The target is a glutamine amidotransferase domain-containing protein from the archaeon Methanocella. Its binding site spans helices, strands and loops, mixing aromatic side chains with acidic patches.

Target sequence: MTDASFISDRGNVFEAAFNEFGYTCQKIVPQAFGSPFCQPSKLLIVPSGFADPKYYKVLPALKRNKEKIAEFIKNGGIVLAFGAMLDDYEYDWLPMKLKYNMQFKTRNVRLIKPDSPAALLLEPGEKDCDGYFTEHDGETIMTLDDGRPVLVHKQYGKGHIIAASLHEYPSKKFIDWACSKERESLTI

Starting minibinder, 65 residues: MRNSPEKIRELEEFEERYEETMRKFREERDELIEKGNDNASLILPVENKMQRLKFDMRRYYRRLQ

A model of the two together, with the target as the first chain:
Amino acid sequence: MTDASFISDRGNVFEAAFNEFGYTCQKIVPQAFGSPFCQPSKLLIVPSGFADPKYYKVLPALKRNKEKIAEFIKNGGIVLAFGAMLDDYEYDWLPMKLKYNMQFKTRNVRLIKPDSPAALLLEPGEKDCDGYFTEHDGETIMTLDDGRPVLVHKQYGKGHIIAASLHEYPSKKFIDWACSKERESLTI
Amino acid sequence: MRNSPEKIRELEEFEERYEETMRKFREERDELIEKGNDNASLILPVENKMQRLKFDMRRYYRRLQ
């Protein structure tokens, strides 16, 4: 059993961040994603830049397993998906409408919906943004100063989809919520 | 833990180095973008250094407490 999973064919800094707060985080290589060799978890993290094949090899595994991802969320799992870092991108492996444009810039971020669990992810203010969302069917939780969404939340069944076009670590408050002992660890 | 002047100076010096290093990384990223080198394979190595520095700073503060 693990608290969190991180899909990556590269290094993993999230393990140290989760271990700092007493949580476990397994790295899942793309070849093992969706297989019975992966331990159940409460939270799946998809890294910034996941869609650029020059950097990551994870996107085909996400697409191949989109039905398993949807089932994980429907049964109470949480997906934290960071920015694709590929321009004019659609997250077609998530059970939501979500479109993204890439734009790397340090920008001020405003909190719009403080009562959302996604608001726990990080504090508003100056953030290193990798883009913004151009279309979605969820809730906008945080925006740039000009109103462009950078943090989006959709509940799907019993679970949550949280998408962030921000290159920032999750806060302790978010990790405590997402990996709480009351949550069931689920297979993908 | 704010008990000694030496610890306060150490913290201030660490914060100054953090801010200067972060500024340099952001300048490096912005220069790549200005030259048209704005795909993830070129930008992410710089942004990952920034992210790691943020993590190290968070750990440093916690260990002082």

The binder's first helix brings R26 and R29 to target D128, and I33 to target F104. Its second helix supplies most of the interface, running from target Y55 and M85, past H167 and Y169, to E20 and F21.

All structures and changes in binding here are computed, not measured. Each variant is compared with the baseline, the best design so far, and its swaps carry forward only if it does better.

## Variant 1: E47->R and R62->Y

Think of E47->R with R62->Y as a predicted downgrade to binding. On the second helix, binder E47 hydrogen-bonds to target H167, whereas arginine only rests against it. Binder R62 forms a salt bridge with target E20 and leans on F21, whereas tyrosine finds no lasting partner. Either loss could be responsible, and the starting design remains the baseline.

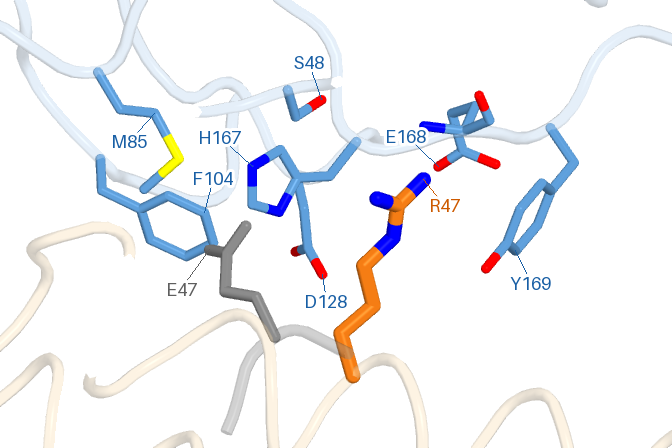
E47->R near target F104, D128 and H167, with the old side chain gray, the new one orange and target residues blue. These views use one predicted model apiece and draw its polar contacts as dashes; the description keeps to bonds found in a majority of the models.

## Variant 2: R52->M and K54->G

With R52->M and K54->G, affinity for the target is expected to decrease. Binder position 52, previously without a partner, now just grazes target Y169. Glycine at 54 gives up lysine's salt bridges to target D128 and E168, and its flexibility may also loosen the helix. Neither swap is kept.

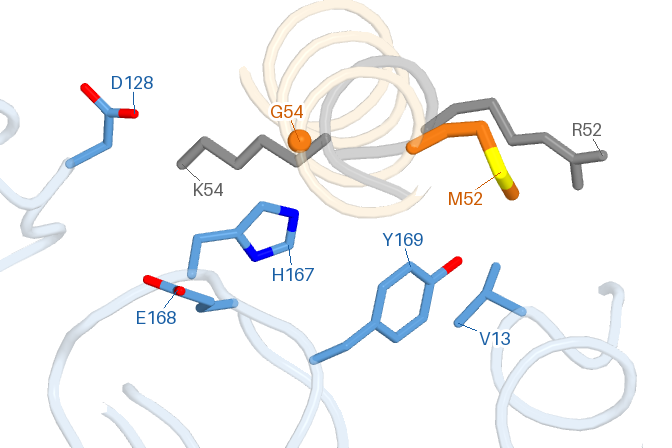
K54->G and R52->M, with target V13, D128, E168 and Y169.

## Variant 3: K54->E and R59->K

Judged against the baseline, K54->E with R59->K confers greatly diminished predicted binding. The binder cannot be placed reliably, so its new contacts are unknown. Binder R59 only brushes target E20, and lysine preserves its charge. The likelier culprit is E54, an acid where lysine pairs with target D128 and E168.

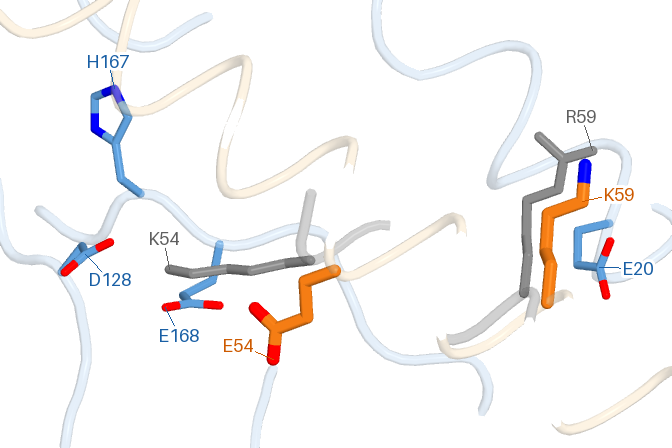
K54->E and R59->K, with target E20, D128 and E168.

## Variant 4: L44->Q and E47->D

In the model, L44->Q with E47->D renders the binder far less sticky toward the target. No trustworthy bound arrangement emerges. In the baseline, binder L44 nestles against target S48, Y55 and M85, while binder E47 reaches target H167. Glutamine may bury a polar group without a partner, or the shorter aspartate may fall short of the histidine.

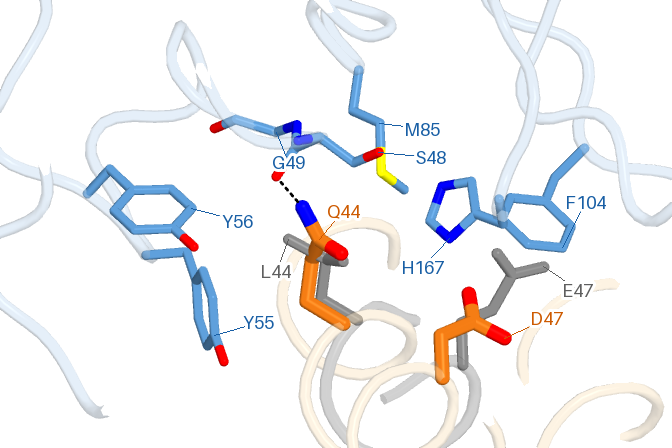
L44->Q and E47->D, with target S48, Y55, M85 and H167.

## Variant 5: R58->D

Think of R58->D as a large downgrade to predicted binding. Binder R58 pairs with target E20, lies against F21 and hydrogen-bonds to the backbone of P170. With aspartate, the complex is too uncertain to read. A short acid probably cannot cover that surface and is repelled by target E20.

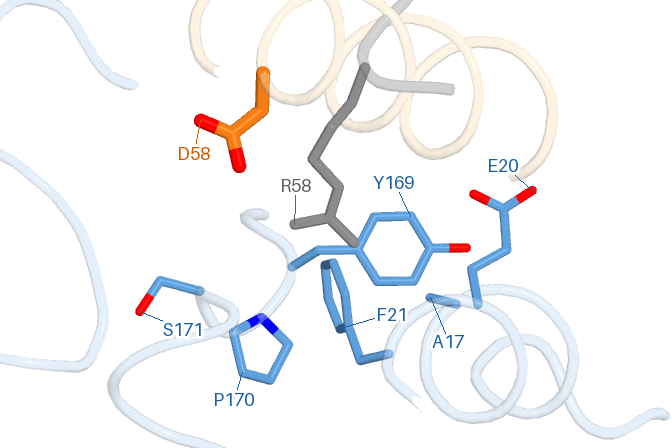
R58->D beside target E20, F21, Y169 and P170.

## Variant 6: L44->N and R52->Q

Given L44->N and R52->Q, affinity is predicted to fall. Binder N44 stays against target Y55 and M85 and adds a hydrogen bond to the backbone of target S48, while binder Q52 meets target V13. Nearby, binder Q51 trades its hydrogen bond to target H167 for one to the E168 backbone. These mostly added contacts do not explain the decline, and the baseline stands.

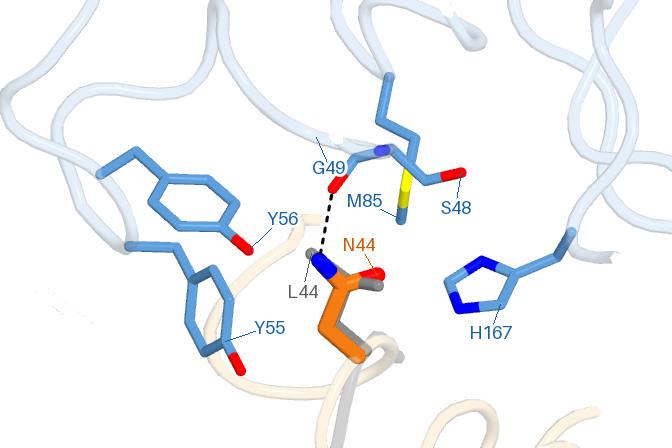
L44->N among target S48, Y55 and M85.

## Variant 7: K54->T

Compared with the baseline, K54->T confers essentially no change in modelled binding. The salt bridges to target D128 and E168 disappear, while binder E47 settles against target F104 and binder Q51 against target E168. The lysine therefore seems dispensable, perhaps because its neighbors compensate. Lost salt bridges alone are unlikely to explain the earlier glycine and glutamate results. The baseline keeps K54.

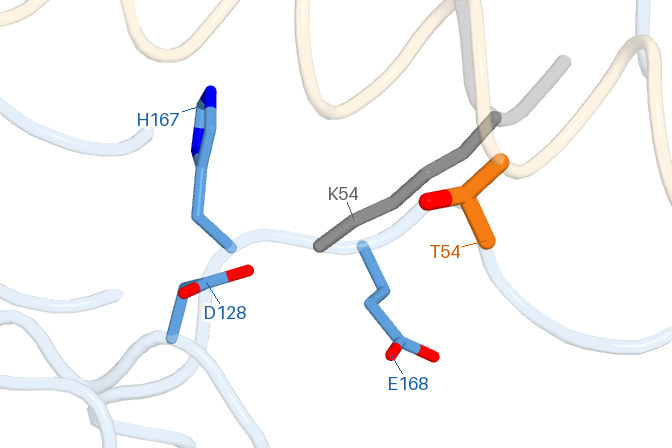
K54->T facing target D128, H167 and E168.

## Variant 8: R26->Y and A40->L

R26->Y with A40->L is predicted to render the binder much less sticky. There is no dependable model of the new contacts. Tyrosine removes the charge that pairs binder R26 with target E126 and D128. Binder A40 sits close against target D52 and M85, where leucine may be too bulky. Both swaps are dropped.

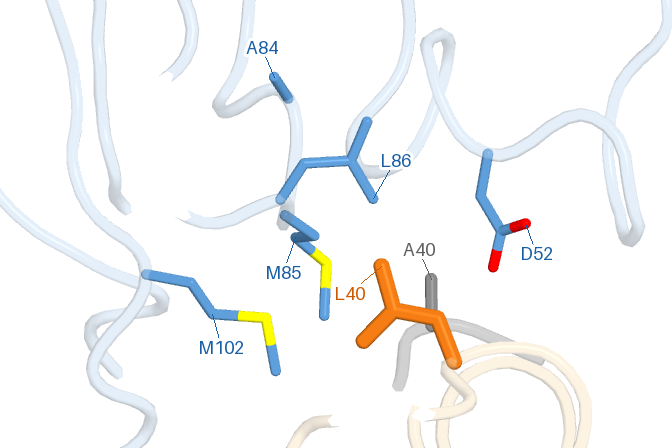
A40->L near target D52, M85 and M102.

## Variant 9: I33->V

Think of I33->V as a computed upgrade to binding. This first-helix position rests on target F104 before and after losing a carbon. Binder D38 now reaches that ring too, while binder Q51 comes away from target H167. The smaller side chain may let the binder settle more comfortably around the phenylalanine. V33 enters the baseline.

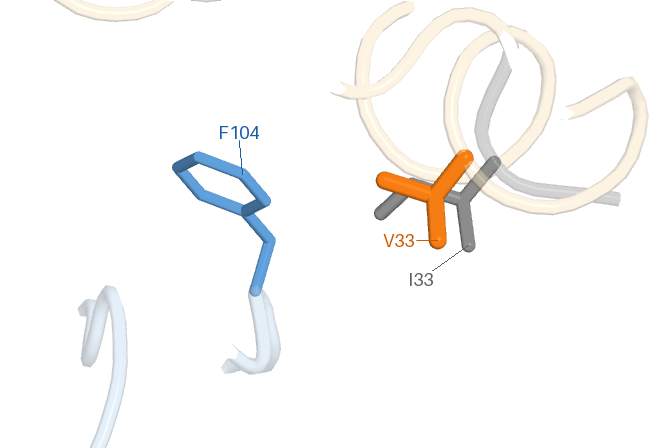
I33->V against target F104.

## Variant 10: E47->Q and K54->E

With E47->Q and K54->E, affinity is expected to drop. Binder Q47 stays in contact with target H167, but binder E54 puts a negative charge close to target E168. The hydrogen bond from binder N48 to target Y55 also goes. Repulsion fits both variants carrying E54, although neither tests it alone.

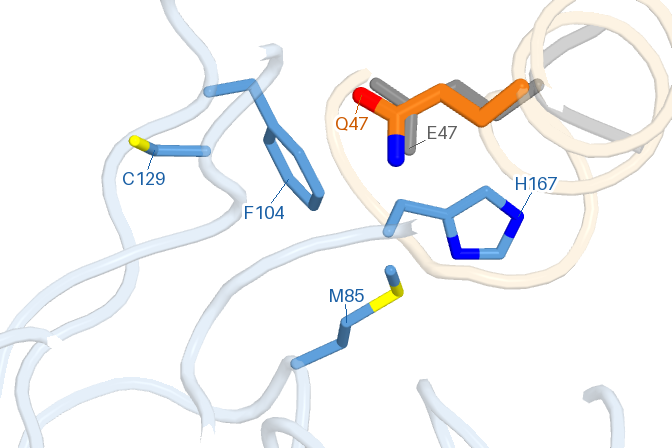
E47->Q near target M85, F104 and H167.

## Variant 11: E47->M

Set against the baseline, E47->M leaves predicted binding about the same. Methionine lies against target F104 and H167, and a backbone hydrogen bond to H167 takes the place of glutamate's bond. Nonpolar contact can apparently stand in for the acid here. The baseline retains E47.

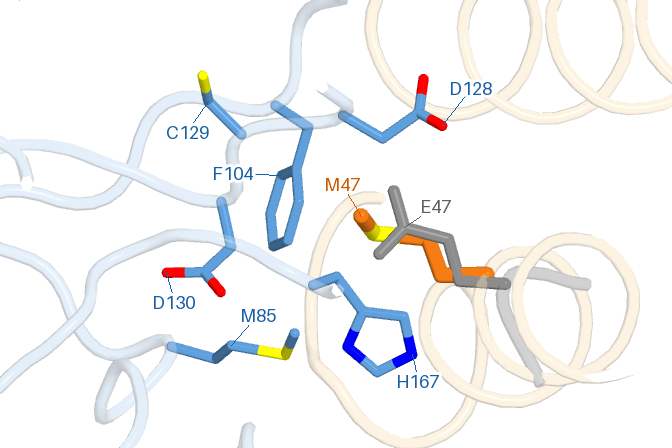
E47->M beside target F104, D128 and H167.

## Variant 12: L44->N and Q51->M

As modelled, L44->N with Q51->M renders the binder stickier toward the target. Binder N44 again adds a hydrogen bond to the target S48 backbone. Binder Q51 touches target V13 and Y169, whereas methionine lies along H167, E168 and Y169, where a flexible nonpolar chain plausibly suits the rings.

Because N44 also appears in the unsuccessful variant 6, it is tempting to credit M51, but the partner swap and the baseline both differ. The pair carries forward together.

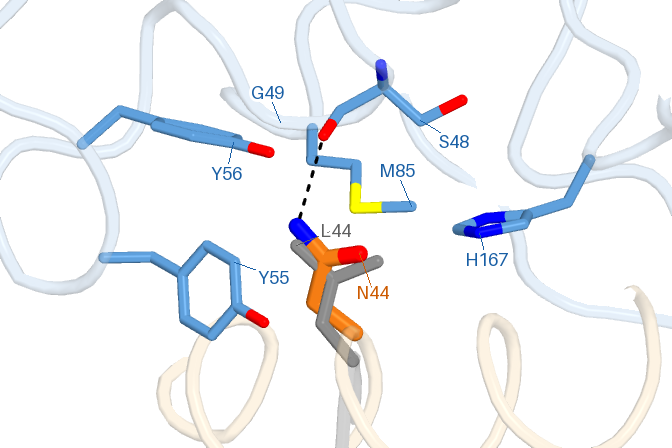
L44->N with target S48, Y55, M85 and H167.

## Variant 13: I43->L and R62->E

Think of I43->L with R62->E as a steep downgrade to expected binding. Leucine at binder 43 keeps target F104 and adds M85, which looks harmless. Glutamate at binder 62 loses the salt bridge to target E20 and only skims F21. The charge reversal is the more plausible cause, but neither swap survives.

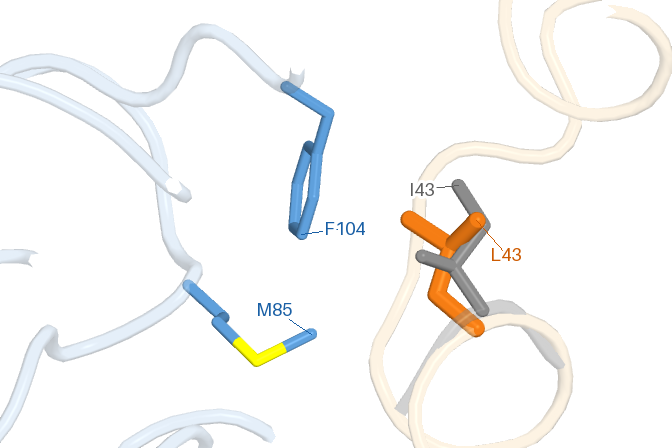
I43->L beside target M85 and F104.

## Variant 14: N37->K

After N37->K, affinity is predicted to stay put. Binder N37, in the loop between the helices, rests against target M102, which lysine hardly reaches. That contact seems to contribute little, and the baseline is unchanged.

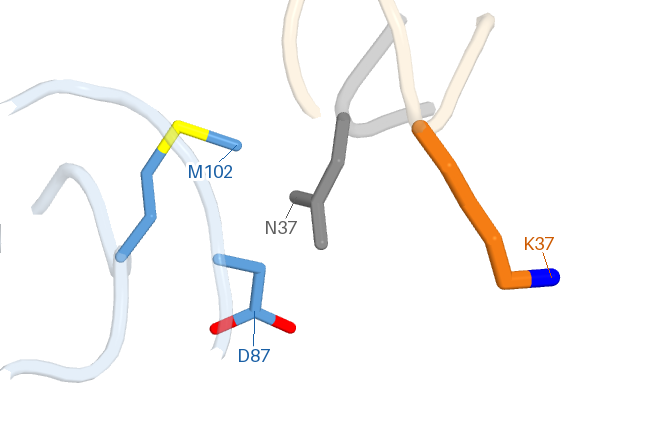
N37->K near target D87 and M102.

## Variant 15: E16->K and R58->Y

Judged against the baseline, E16->K with R58->Y confers improved predicted binding. In this baseline, binder R58 merely brushes target Y169. Tyrosine fits against both F21 and Y169 of the target, and binder F55 gains contact with target A16.

A ring among rings is the natural explanation. Binder position 16 has no stable contact with the target in either form, though an indirect contribution remains possible. Both swaps join the baseline.

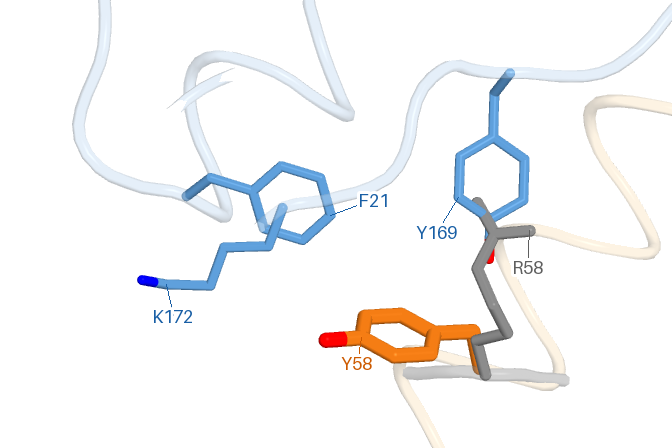
R58->Y with target F21, Y169 and K172.

## Variant 16: D38->W and N48->Y

In the prediction, D38->W with N48->Y makes the binder far less sticky. Binder loop position 38 goes from grazing target K54 to resting on target M102. Binder N48 hydrogen-bonds to target Y55 and H167; tyrosine instead presses on target V13 and Y55 and bonds to Y56. Losing asparagine's compact polar bridge may be costly, or either large ring may displace the binder.

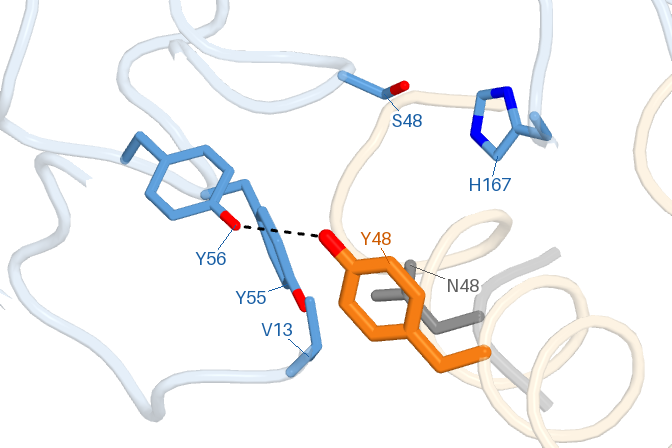
N48->Y among target V13, Y55, Y56 and H167.

## Variant 17: N44->R and R62->Y

Think of N44->R with R62->Y as a major downgrade to modelled binding. Binder R44 abandons target S48 and M85. It finds backbone hydrogen bonds at target K54 and Y55, but brings its positive charge close to target R10. Binder Y62 lies against target E20, F21 and K172, without arginine's salt bridge or hydrogen bond. The new contacts apparently cannot make up for poorer charge matching.

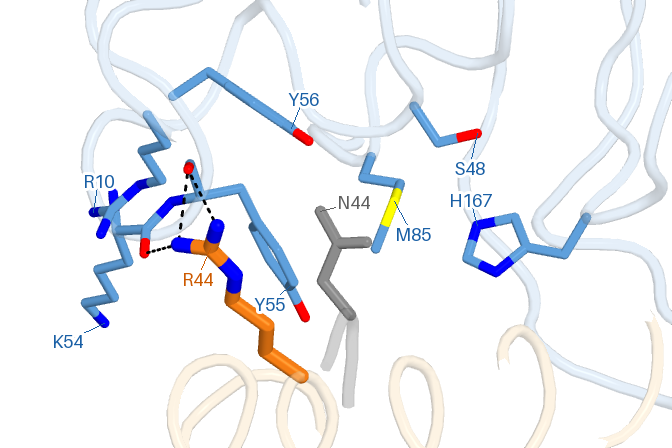
N44->R near target R10, S48, Y55 and M85.

## Variant 18: R62->D

With R62->D, affinity is expected to decrease sharply. Binder R62 holds target E20 through both its side chain and its backbone, while aspartate makes no lasting contact. Far along the helix, binder A40 also leaves target F104 and binder P45 leaves target Y55. This lone swap suggests that arginine helps anchor the helix, consistent with every variant that replaces it. R62 stays.

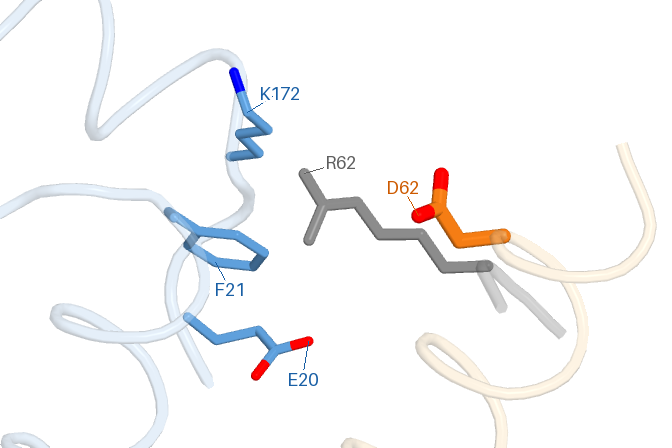
R62->D beside target E20, F21 and K172.

## What this target wants

The best design is variant 15, which carries E16->K, I33->V, L44->N, Q51->M and R58->Y. It is predicted to bind far better than the start, and its interface is modelled with confidence.

Final sequence: MRNSPEKIRELEEFEKRYEETMRKFREERDELVEKGNDNASLINPVENKMMRLKFDMYRYYRRLQ

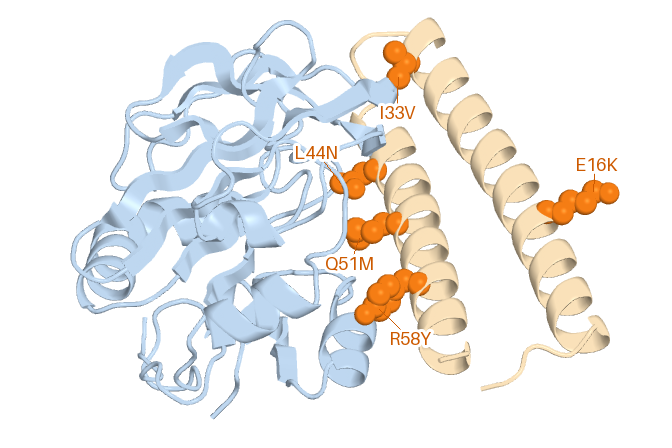
The whole final complex, with the target pale blue, the binder pale orange and side chains that differ from the start as orange spheres.

The predictions favor positive charge opposite the target's acids, most clearly binder R62 at target E20. Binder R26 and R29 serve the patch around target E126 and D128, although neither is tested alone. Binder position 54 accepts lysine or threonine, and position 47 glutamate or methionine.

Against the target's rings, they favor well-fitted nonpolar or aromatic side chains. Binder V33 and I43 meet target F104, binder M51 lies among target V13, F14, H167 and Y169, and binder F55 and Y58 together cover target A16, A17, F21 and Y169. Small polar groups complete the fit, with binder N44 bonding to the target S48 backbone and binder N48 linking target Y55 and H167. Support for N44, N48, M51 and Y58 comes only from paired swaps.

The predictions argue most directly against aspartate at binder 58 or 62. With less certainty, they also disfavor glutamate at 54 or 62, tyrosine at 62, glycine at 54, arginine at 44, and bulky replacements at 40 and 48.